Scientist: The target is a chordate glutathione-specific gamma-glutamylcyclotransferase: MWIFGYGSLIWSVDFPYQKKMTGHIKGFSRRFWQGSIRYRGNPAKPGRVVTLVKDPEDCVWGVAYQLPEKNLDGILEHLAFRENIYHKESVPFYPVDPSTQPFGVMVHVSVKNENNPHYLGPASLEDMSHQIVQSSGCAGRNSEYVYKLAEFMRTEAPDKQDDQLYNLERMVREREANHTE

The starting nanobody, numbered sequentially, is: EVQLLESGGGLVQAGDSLRLSCAASGRTVRRFVFGWFRQAPGKEREFVAAIIWIIGTTYYADSVKGRFTISRDNAKNTVYLQMNSLKPEDTAIYYCAAVDGGDVAAIKQAEYVDYWGQGTQVTVSS

Backbone model:
Amino acid sequence: MWIFGYGSLIWSVDFPYQKKMTGHIKGFSRRFWQGSIRYRGNPAKPGRVVTLVKDPEDCVWGVAYQLPEKNLDGILEHLAFRENIYHKESVPFYPVDPSTQPFGVMVHVSVKNENNPHYLGPASLEDMSHQIVQSSGCAGRNSEYVYKLAEFMRTEAPDKQDDQLYNLERMVREREANHTE
Amino acid sequence: EVQLLESGGGLVQAGDSLRLSCAASGRTVRRFVFGWFRQAPGKEREFVAAIIWIIGTTYYADSVKGRFTISRDNAKNTVYLQMNSLKPEDTAIYYCAAVDGGDVAAIKQAEYVDYWGQGTQVTVSS
């Protein structure tokens, strides 16, 4: 079984895996529409983390992980605790390595429903950057999350233009620099 | 509700080994991350080690890597800290800690810990 990480799973892996591969999935866009009240925020100042939205014209870069058979049910249960979403979808994954053929991966998507009361949905980049700069949780500052994701994209997918992410990063960095002044 | 009960502390010489135990009682521990903190006199509690109960993944503070081992026994709902090659600077009260919800980031920070044990004293003489 393979799972696809497109947010913090790119850099924060607490489960064993057999293989990992960088690549992308198609038909989705990455959006900072999921609220975070534990890892990157708290209930009074929720943070923003990424989910996927359907978009036939776009793709999302990330990392696929092959889960071991040993304790697979325990690993999947652990991921369910860690992920605040319960919508799962199997999609084709396209490795960056051209010698590897596309294969199916499981993706976890947070959606707006009664089981996800912290789904925030769309907002202006101005409002999102303001919210992100003032939010932190047990995993650290919400701004750090944005910076780590942008660094991954610049390093591993330099040819992919992700205007939402890079514009958000720029605005968050500008707000943090002004707080230093 | 969960109760944590530490045991196994004591006085030992530098270079000795000691094993701490933390028995968890009450509700199921399946969702928990367990850890050990320690507090030397006049200092804040500092993270020592953690284990994700359901998958067994472990983490260590740099100061104890290679000397300390955290483990668990599913049948006894018990977490252990095996402390080898003890040094005088390991002298502290050791606290068992737990977080409901399975994320290591929370267990590493005392302010996010959900449950604490009463602590057990470890004293390492030179």
């Amino acid at each position: 079984m393979w799972i696809f990480g497109y947010g913090s799973l790119i850099w924060s892996v607490d489960f064993p895996y057999q293989k990992k591969m960088t690549g992308h999935i198609k038909g989705f866009s990455r959006r900072f529409w999921q609220g975070s009240i534990r890892y990157r925020g708290n209930p009074a100042k929720p943070g923003r983390v990424v989910t996927l939205v359907k978009d036939p014209e776009d793709c999302v870069w990330g990392v696929a992980y092959q889960l071991p058979e040993k304790n697979l049910d325990g690993i999947l249960e652990h991921l369910a605790f860690r992920e605040n979403i319960y919508h799962k979808e199997s999609v084709p994954f396209y490795p960056v390595d051209p010698s590897t053929q596309p294969f199916g991966v499981m993706v976890h998507v947070s959606v707006k429903n009664e089981n996800n009361p912290h789904y925030l949905g769309p907002a202006s980049l101005e409002d999102m950057s303001h919210q992100i700069v003032q939010s932190s949780g047990c995993a650290g500052r919400n701004s750090e999350y944005v910076y780590k994701l942008a660094e991954f994209m610049r390093t591993e997918a330099p040819d992919k233009q992700d205007d939402q992410l890079y514009n958000l990063e720029r605005m968050v960095r500008e707000r943090e620099a002004n707080h230093t002044e | 509700e969960v109760q944590l009960l530490e045991s196994g502390g004591g006085l030992v010489q530098a270079g000795d080994s000691l094993r701490l135990s933390c028995a968890a009682s009450g509700r199921t521990v399946r969702r928990f991350v367990f850890g050990w903190f320690r507090q030397a006199p006049g200092k804040e509690r500092e993270f020592v080690a953690a284990i994700i109960w359901i998958i067994g993944t472990t983490y260590y503070a740099d100061s104890v890597k290679g000397r300390f081992t955290i483990s668990r026994d599913n049948a006894k709902n018990t977490v252990y800290l095996q402390m080898n090659s003890l040094k005088p600077e390991d002298t502290a009260i050791y606290y068992c800690a737990a977080v409901d919800g399975g994320d290591v980031a929370a267990i590493k920070q005392a302010e996010y810990v959900d449950y604490w044990g009463q602590g057990t004293q470890v004293t390492v003489s030179s």

Colleague: All structures and binding effects here are computed, not measured.

Scientist: Would you expect the binder mutations Arg30 to Phe, Arg31 to Lys and Gln109 to Leu together to help engagement?

Colleague: No, they should greatly hinder it. Originally, Arg30 in CDR1 forms a salt bridge with target Glu77, Arg31 rests against target Phe81, and Gln109 in CDR3 hydrogen-bonds to the target's Cys138 backbone. The variant has no reliable pose, and no single mutation can be blamed.

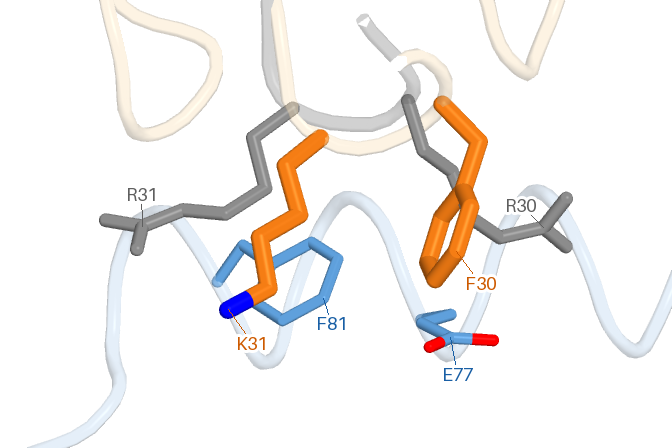
Arg30 to Phe and Arg31 to Lys near target Glu77 and Phe81, with old side chains gray, new ones orange and target residues blue. Here and below, any dashes link polar atoms that lie close in one sampled model; the discussion ignores those that don't recur across predictions.

Scientist: How does Arg30 to Asn affect the favourability of binding?

Colleague: It goes down in the prediction. Short, neutral asparagine only grazes the target's Glu77, so losing the salt bridge probably contributes.

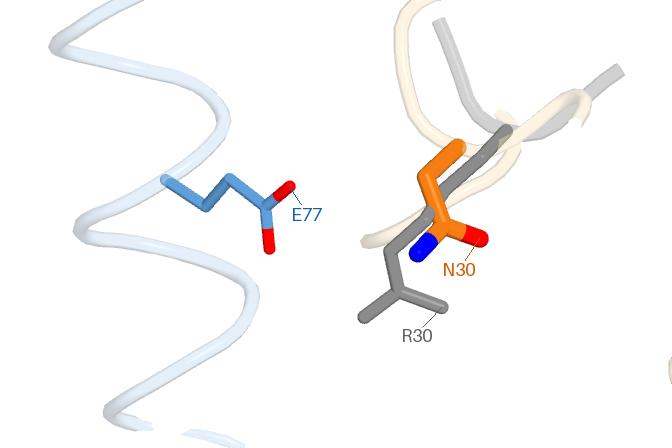
Arg30 to Asn, with target Glu77.

Scientist: Weaker or stronger with Ile54 to Ala?

Colleague: Weaker, as modelled. This CDR2 isoleucine packs against Gly74 and Glu77 on a target helix, and its backbone hydrogen-bonds to target Asn71. Alanine trades all that for contact with target His78, and is presumably too small to cover the surface.

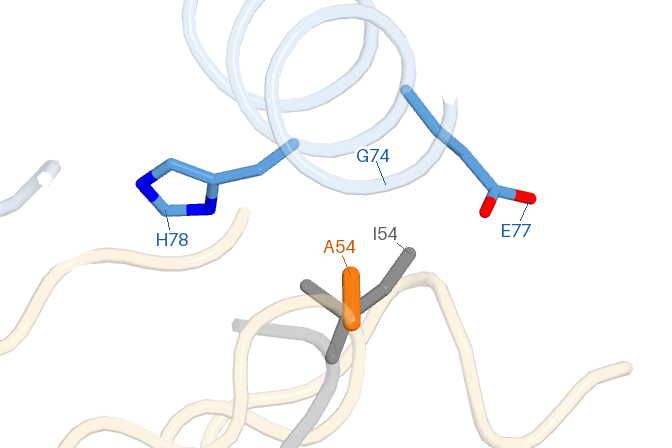
Ile54 to Ala, with target Gly74, Glu77 and His78.

Scientist: Does Thr57 to His enhance binding?

Colleague: No, predicted binding is reduced. Thr57 in CDR2 hydrogen-bonds to the target's Asp14 backbone, whereas histidine hardly reaches that residue. A new salt bridge between binder Asp103 and target Arg82 apparently fails to compensate.

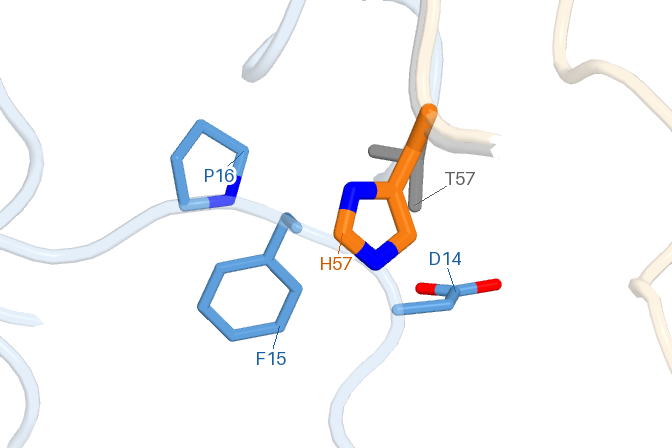
Thr57 to His, with target Asp14, Phe15 and Pro16.

Scientist: Would you expect Arg30 to Lys to help?

Colleague: No, it should hinder engagement. Lysine keeps the salt bridge to target Glu77 and adds packing against Phe81, so positive charge alone seems insufficient. Binder Asp100 loses a backbone hydrogen bond to target Arg38, as in the other single mutations so far, but the contacts offer no clear explanation.

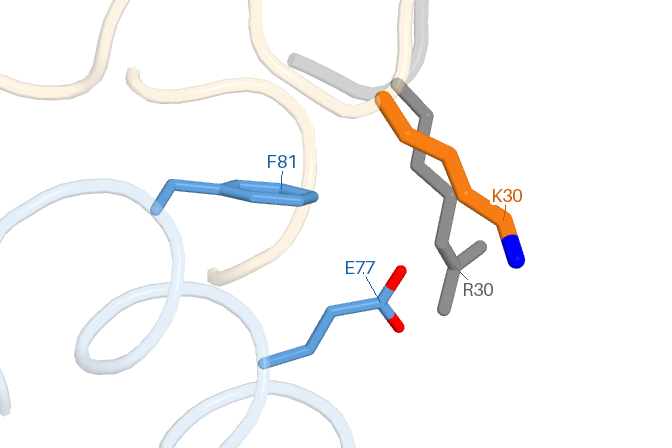
Arg30 to Lys, with target Glu77 and Phe81.

Scientist: What does Ala105 to Glu do to the favourability of binding?

Colleague: It is predicted to go up, and this variant becomes the current lead. In CDR3, glutamate packs against target Cys138 and Ala139 just as alanine does. Binder Asp103 gains a salt bridge with target Arg38, so the benefit may be indirect. Asp100 again loses its hydrogen bond, which therefore looks dispensable.

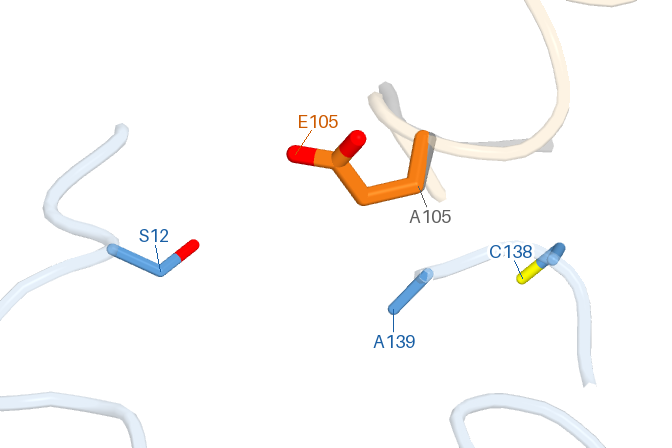
Ala105 to Glu, with target Ser12, Cys138 and Ala139.

Scientist: Weaker or stronger if we add Asp103 to Phe?

Colleague: Stronger in the model, so it joins the current lead. Phenylalanine gives up the salt bridge to target Arg38 and a hydrogen bond to Tyr39, but still packs against both. A broad ring may suit their flat side chains better than a carboxylate that is costly to strip of water. Binder Tyr112 also gains a backbone hydrogen bond to Arg38 and contact with target Gly137.

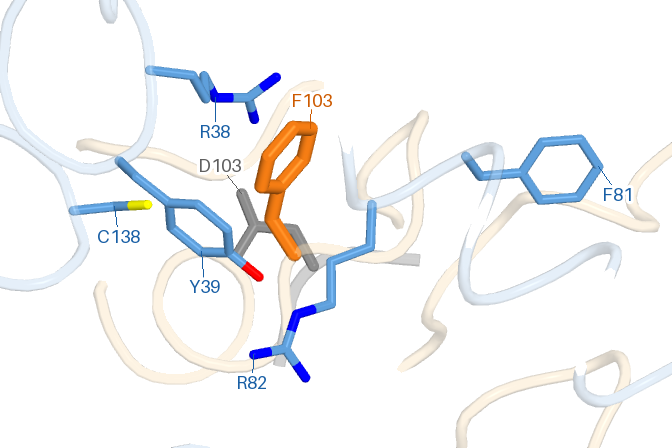
Asp103 to Phe, with target Arg38, Tyr39, Phe81, Arg82 and Cys138.

Scientist: Does combining Thr28 to Asn, Thr57 to Val and Lys108 to Leu enhance binding?

Colleague: Yes, predicted binding improves, and the current lead takes all three. Binder positions 28 and 108 make no lasting target contact before or after. Val57 loses the hydrogen bond to target Asp14 and only brushes Asp14 and Pro16, while binder Ile55 gains packing on target Gly74. No mutation can be credited individually, and the contacts explain little.

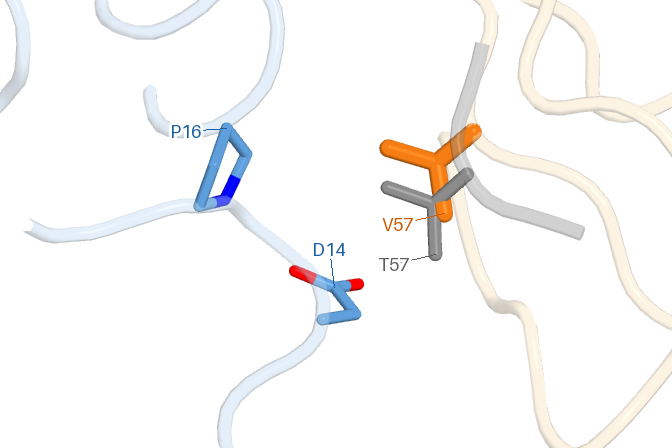
Thr57 to Val, with target Asp14 and Pro16.

Scientist: Would you expect Arg31 to Val, Val57 to Lys and Ala106 to Tyr together to help?

Colleague: No, they should hinder engagement severely. In the current lead, Arg31 lies against target Phe81, Val57 skims the Asp14 loop, and Ala106 in CDR3 packs on target Cys138. Tyrosine might crowd that spot, but with three changes and no trustworthy pose, the cause stays open.

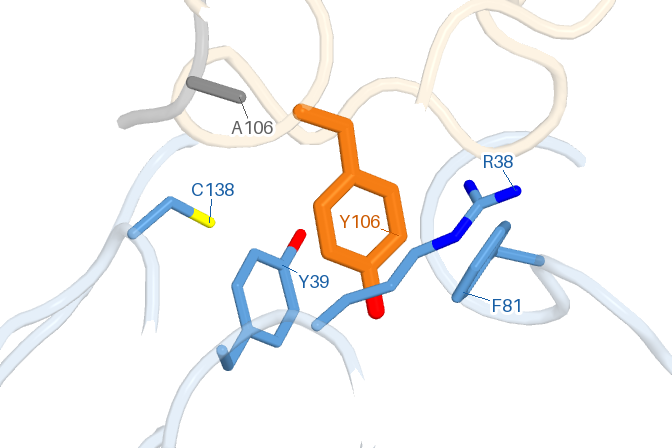
Ala106 to Tyr, with target Arg38, Tyr39, Phe81 and Cys138.

Scientist: How is the favourability of binding affected by Tyr112 to Phe?

Colleague: It is essentially unaffected in the prediction, so the current lead keeps tyrosine. This CDR3 residue loses its hydrogen bond to the target's Gly137 backbone, but retains its backbone bond to Arg38 and packing on Gly137 and Cys138. The hydroxyl seems to add little.

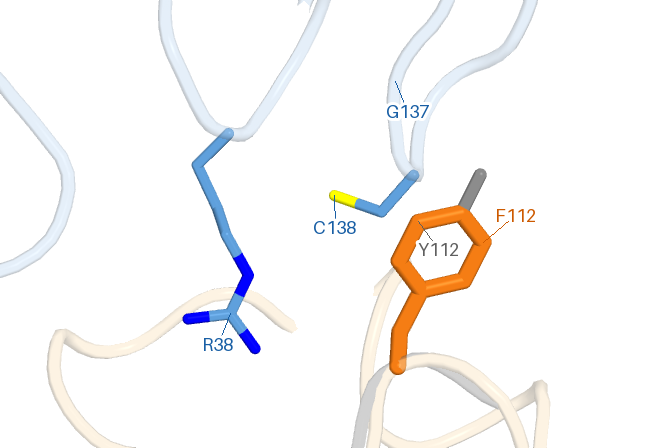
Tyr112 to Phe, with target Arg38, Gly137 and Cys138.

Scientist: Weaker or stronger with Tyr112 to Asn?

Colleague: Much weaker, as computed. Asparagine keeps only the contact with target Cys138. Binder Phe103 loses its packing on target Arg38, and Glu105 on Tyr39 and Cys138, despite new contacts elsewhere. Since phenylalanine is tolerated, the ring probably helps seat CDR3.

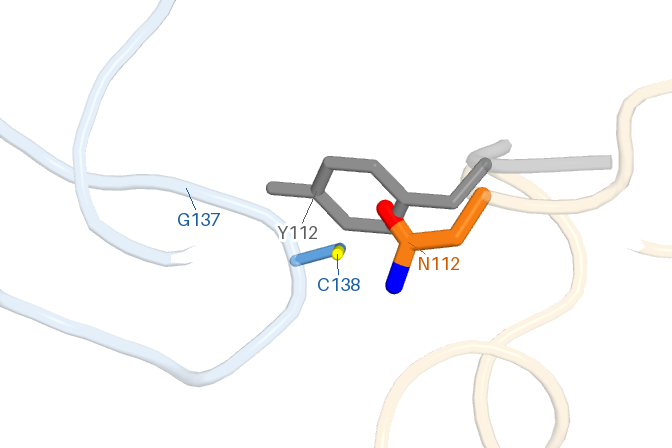
Tyr112 to Asn, with target Gly137 and Cys138.

Scientist: Does Ile55 to Gly enhance binding?

Colleague: No, it sharply reduces predicted binding. Ile55 in CDR2 nestles among target Phe15, Gly74, Ile75 and His78, while glycine holds no steady contact. Binder Ile52 also loses its packing, and Ile54 its hydrogen bond, suggesting that this hydrophobic side chain anchors the loop.

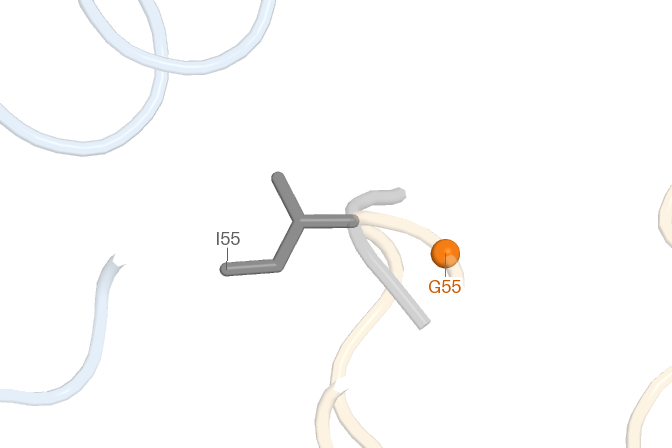
Ile55 to Gly, with the old binder overlaid on the new pose and no target residue near enough to draw.

Scientist: Would you expect Ile54 to Lys to help?

Colleague: No, it should hinder engagement. Lysine forms a salt bridge with target Glu77, but binder Arg30 loses its own, so the two may compete. Lysine also drops the packing on target His78 and Phe81 that isoleucine has in the current lead. As with alanine, poorer coverage of the helix is a plausible cause.

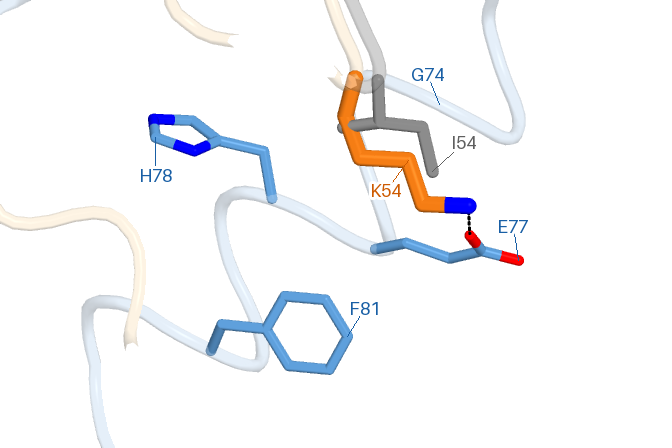
Ile54 to Lys, with target Gly74, Glu77, His78 and Phe81.

Scientist: What happens to the favourability of binding with Phe103 to Asp?

Colleague: It falls steeply in the prediction. The restored aspartate touches and hydrogen-bonds to target Tyr39, but neither packs on Arg38 nor recovers the earlier salt bridge. That supports the value of a ring lying against both residues.

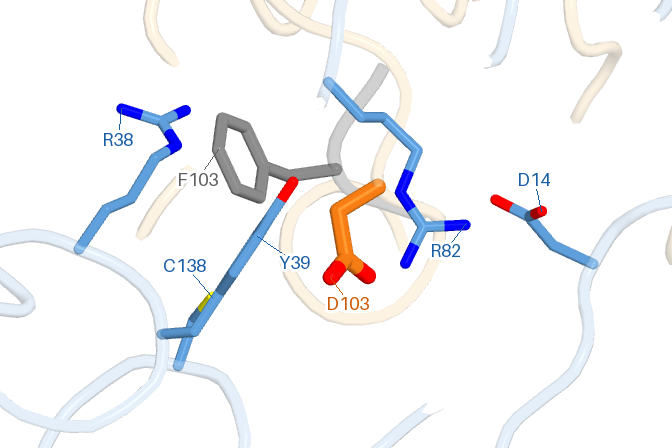
Phe103 to Asp, with target Asp14, Arg38, Tyr39, Arg82 and Cys138.

Scientist: Weaker or stronger with Ile52 to Ser?

Colleague: Far weaker, according to the model. Ile52 in CDR2 packs against target Asp14 and His78, whereas serine scarcely meets His78. Binder Ile54, Ile55 and Glu105 also lose some packing, so isoleucine may brace the surrounding interface.

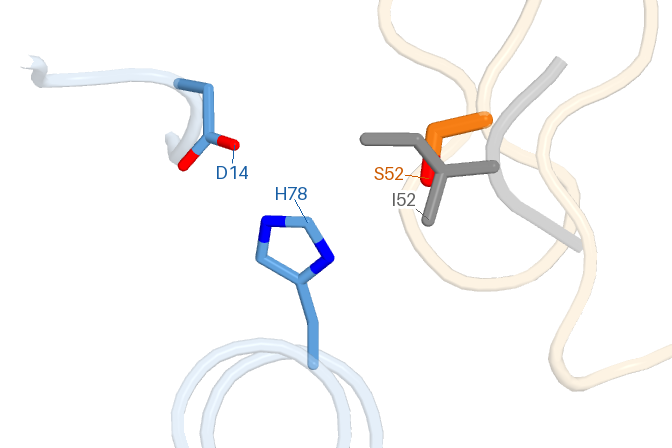
Ile52 to Ser, with target Asp14 and His78.

Scientist: Does Ile52 to Arg enhance binding?

Colleague: No, predicted binding is greatly reduced. Arginine forms a salt bridge with target Asp14, and both packs on and hydrogen-bonds to His78, so the contacts alone do not explain it. Taken with serine, this suggests the site prefers a compact hydrophobic residue, perhaps because burying polar groups there is costly.

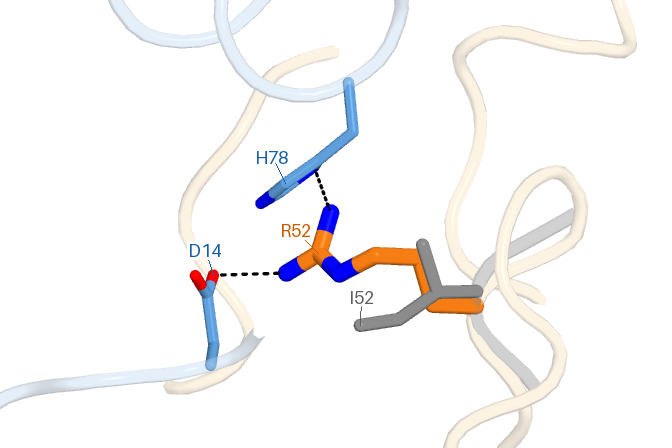
Ile52 to Arg, with target Asp14 and His78.

Scientist: Which design comes out best overall?

Colleague: The current lead, carrying Thr28 to Asn, Thr57 to Val, Asp103 to Phe, Ala105 to Glu and Lys108 to Leu. It is predicted to bind far better than the start, with a confidently modelled interface: EVQLLESGGGLVQAGDSLRLSCAASGRNVRRFVFGWFRQAPGKEREFVAAIIWIIGVTYYADSVKGRFTISRDNAKNTVYLQMNSLKPEDTAIYYCAAVDGGFVEAILQAEYVDYWGQGTQVTVSS

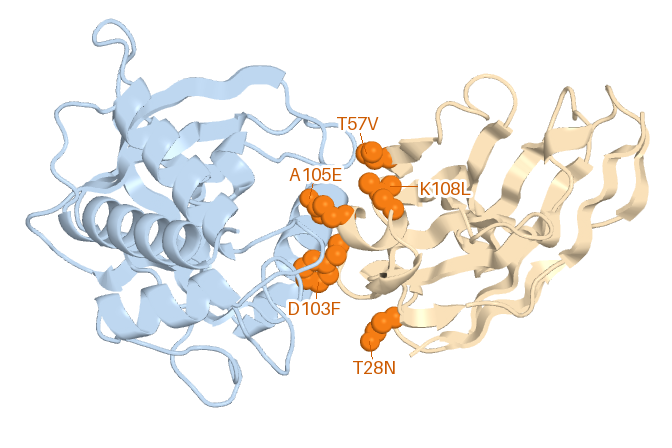
The final complex, with the target pale blue, the binder pale orange and side chains that differ from the start as orange spheres.

Scientist: So what does this target want from a binder?

Colleague: The predictions favor hydrophobic packing in two regions. Around the target's Gly74 to Phe81 helix and neighbouring Asp14 and Phe15, they favor isoleucines at binder positions 52, 54 and 55, with Arg30 pairing with target Glu77.

At the target's Arg38, Tyr39 and Gly137 to Ala139, they favor aromatic rings: phenylalanine at binder position 103, and tyrosine or phenylalanine at 112. Glutamate is preferred over alanine at 105, and in the final model it hydrogen-bonds to target Ser12 and Tyr39.

They argue against shrinking the isoleucines, replacing those rings with small polar residues, or swapping Arg30 even for lysine. Nor do they favor trading packing for a salt bridge: at binder positions 52, 54 and 103, the hydrophobic residue fares better than a charged one with an opposite charge within reach.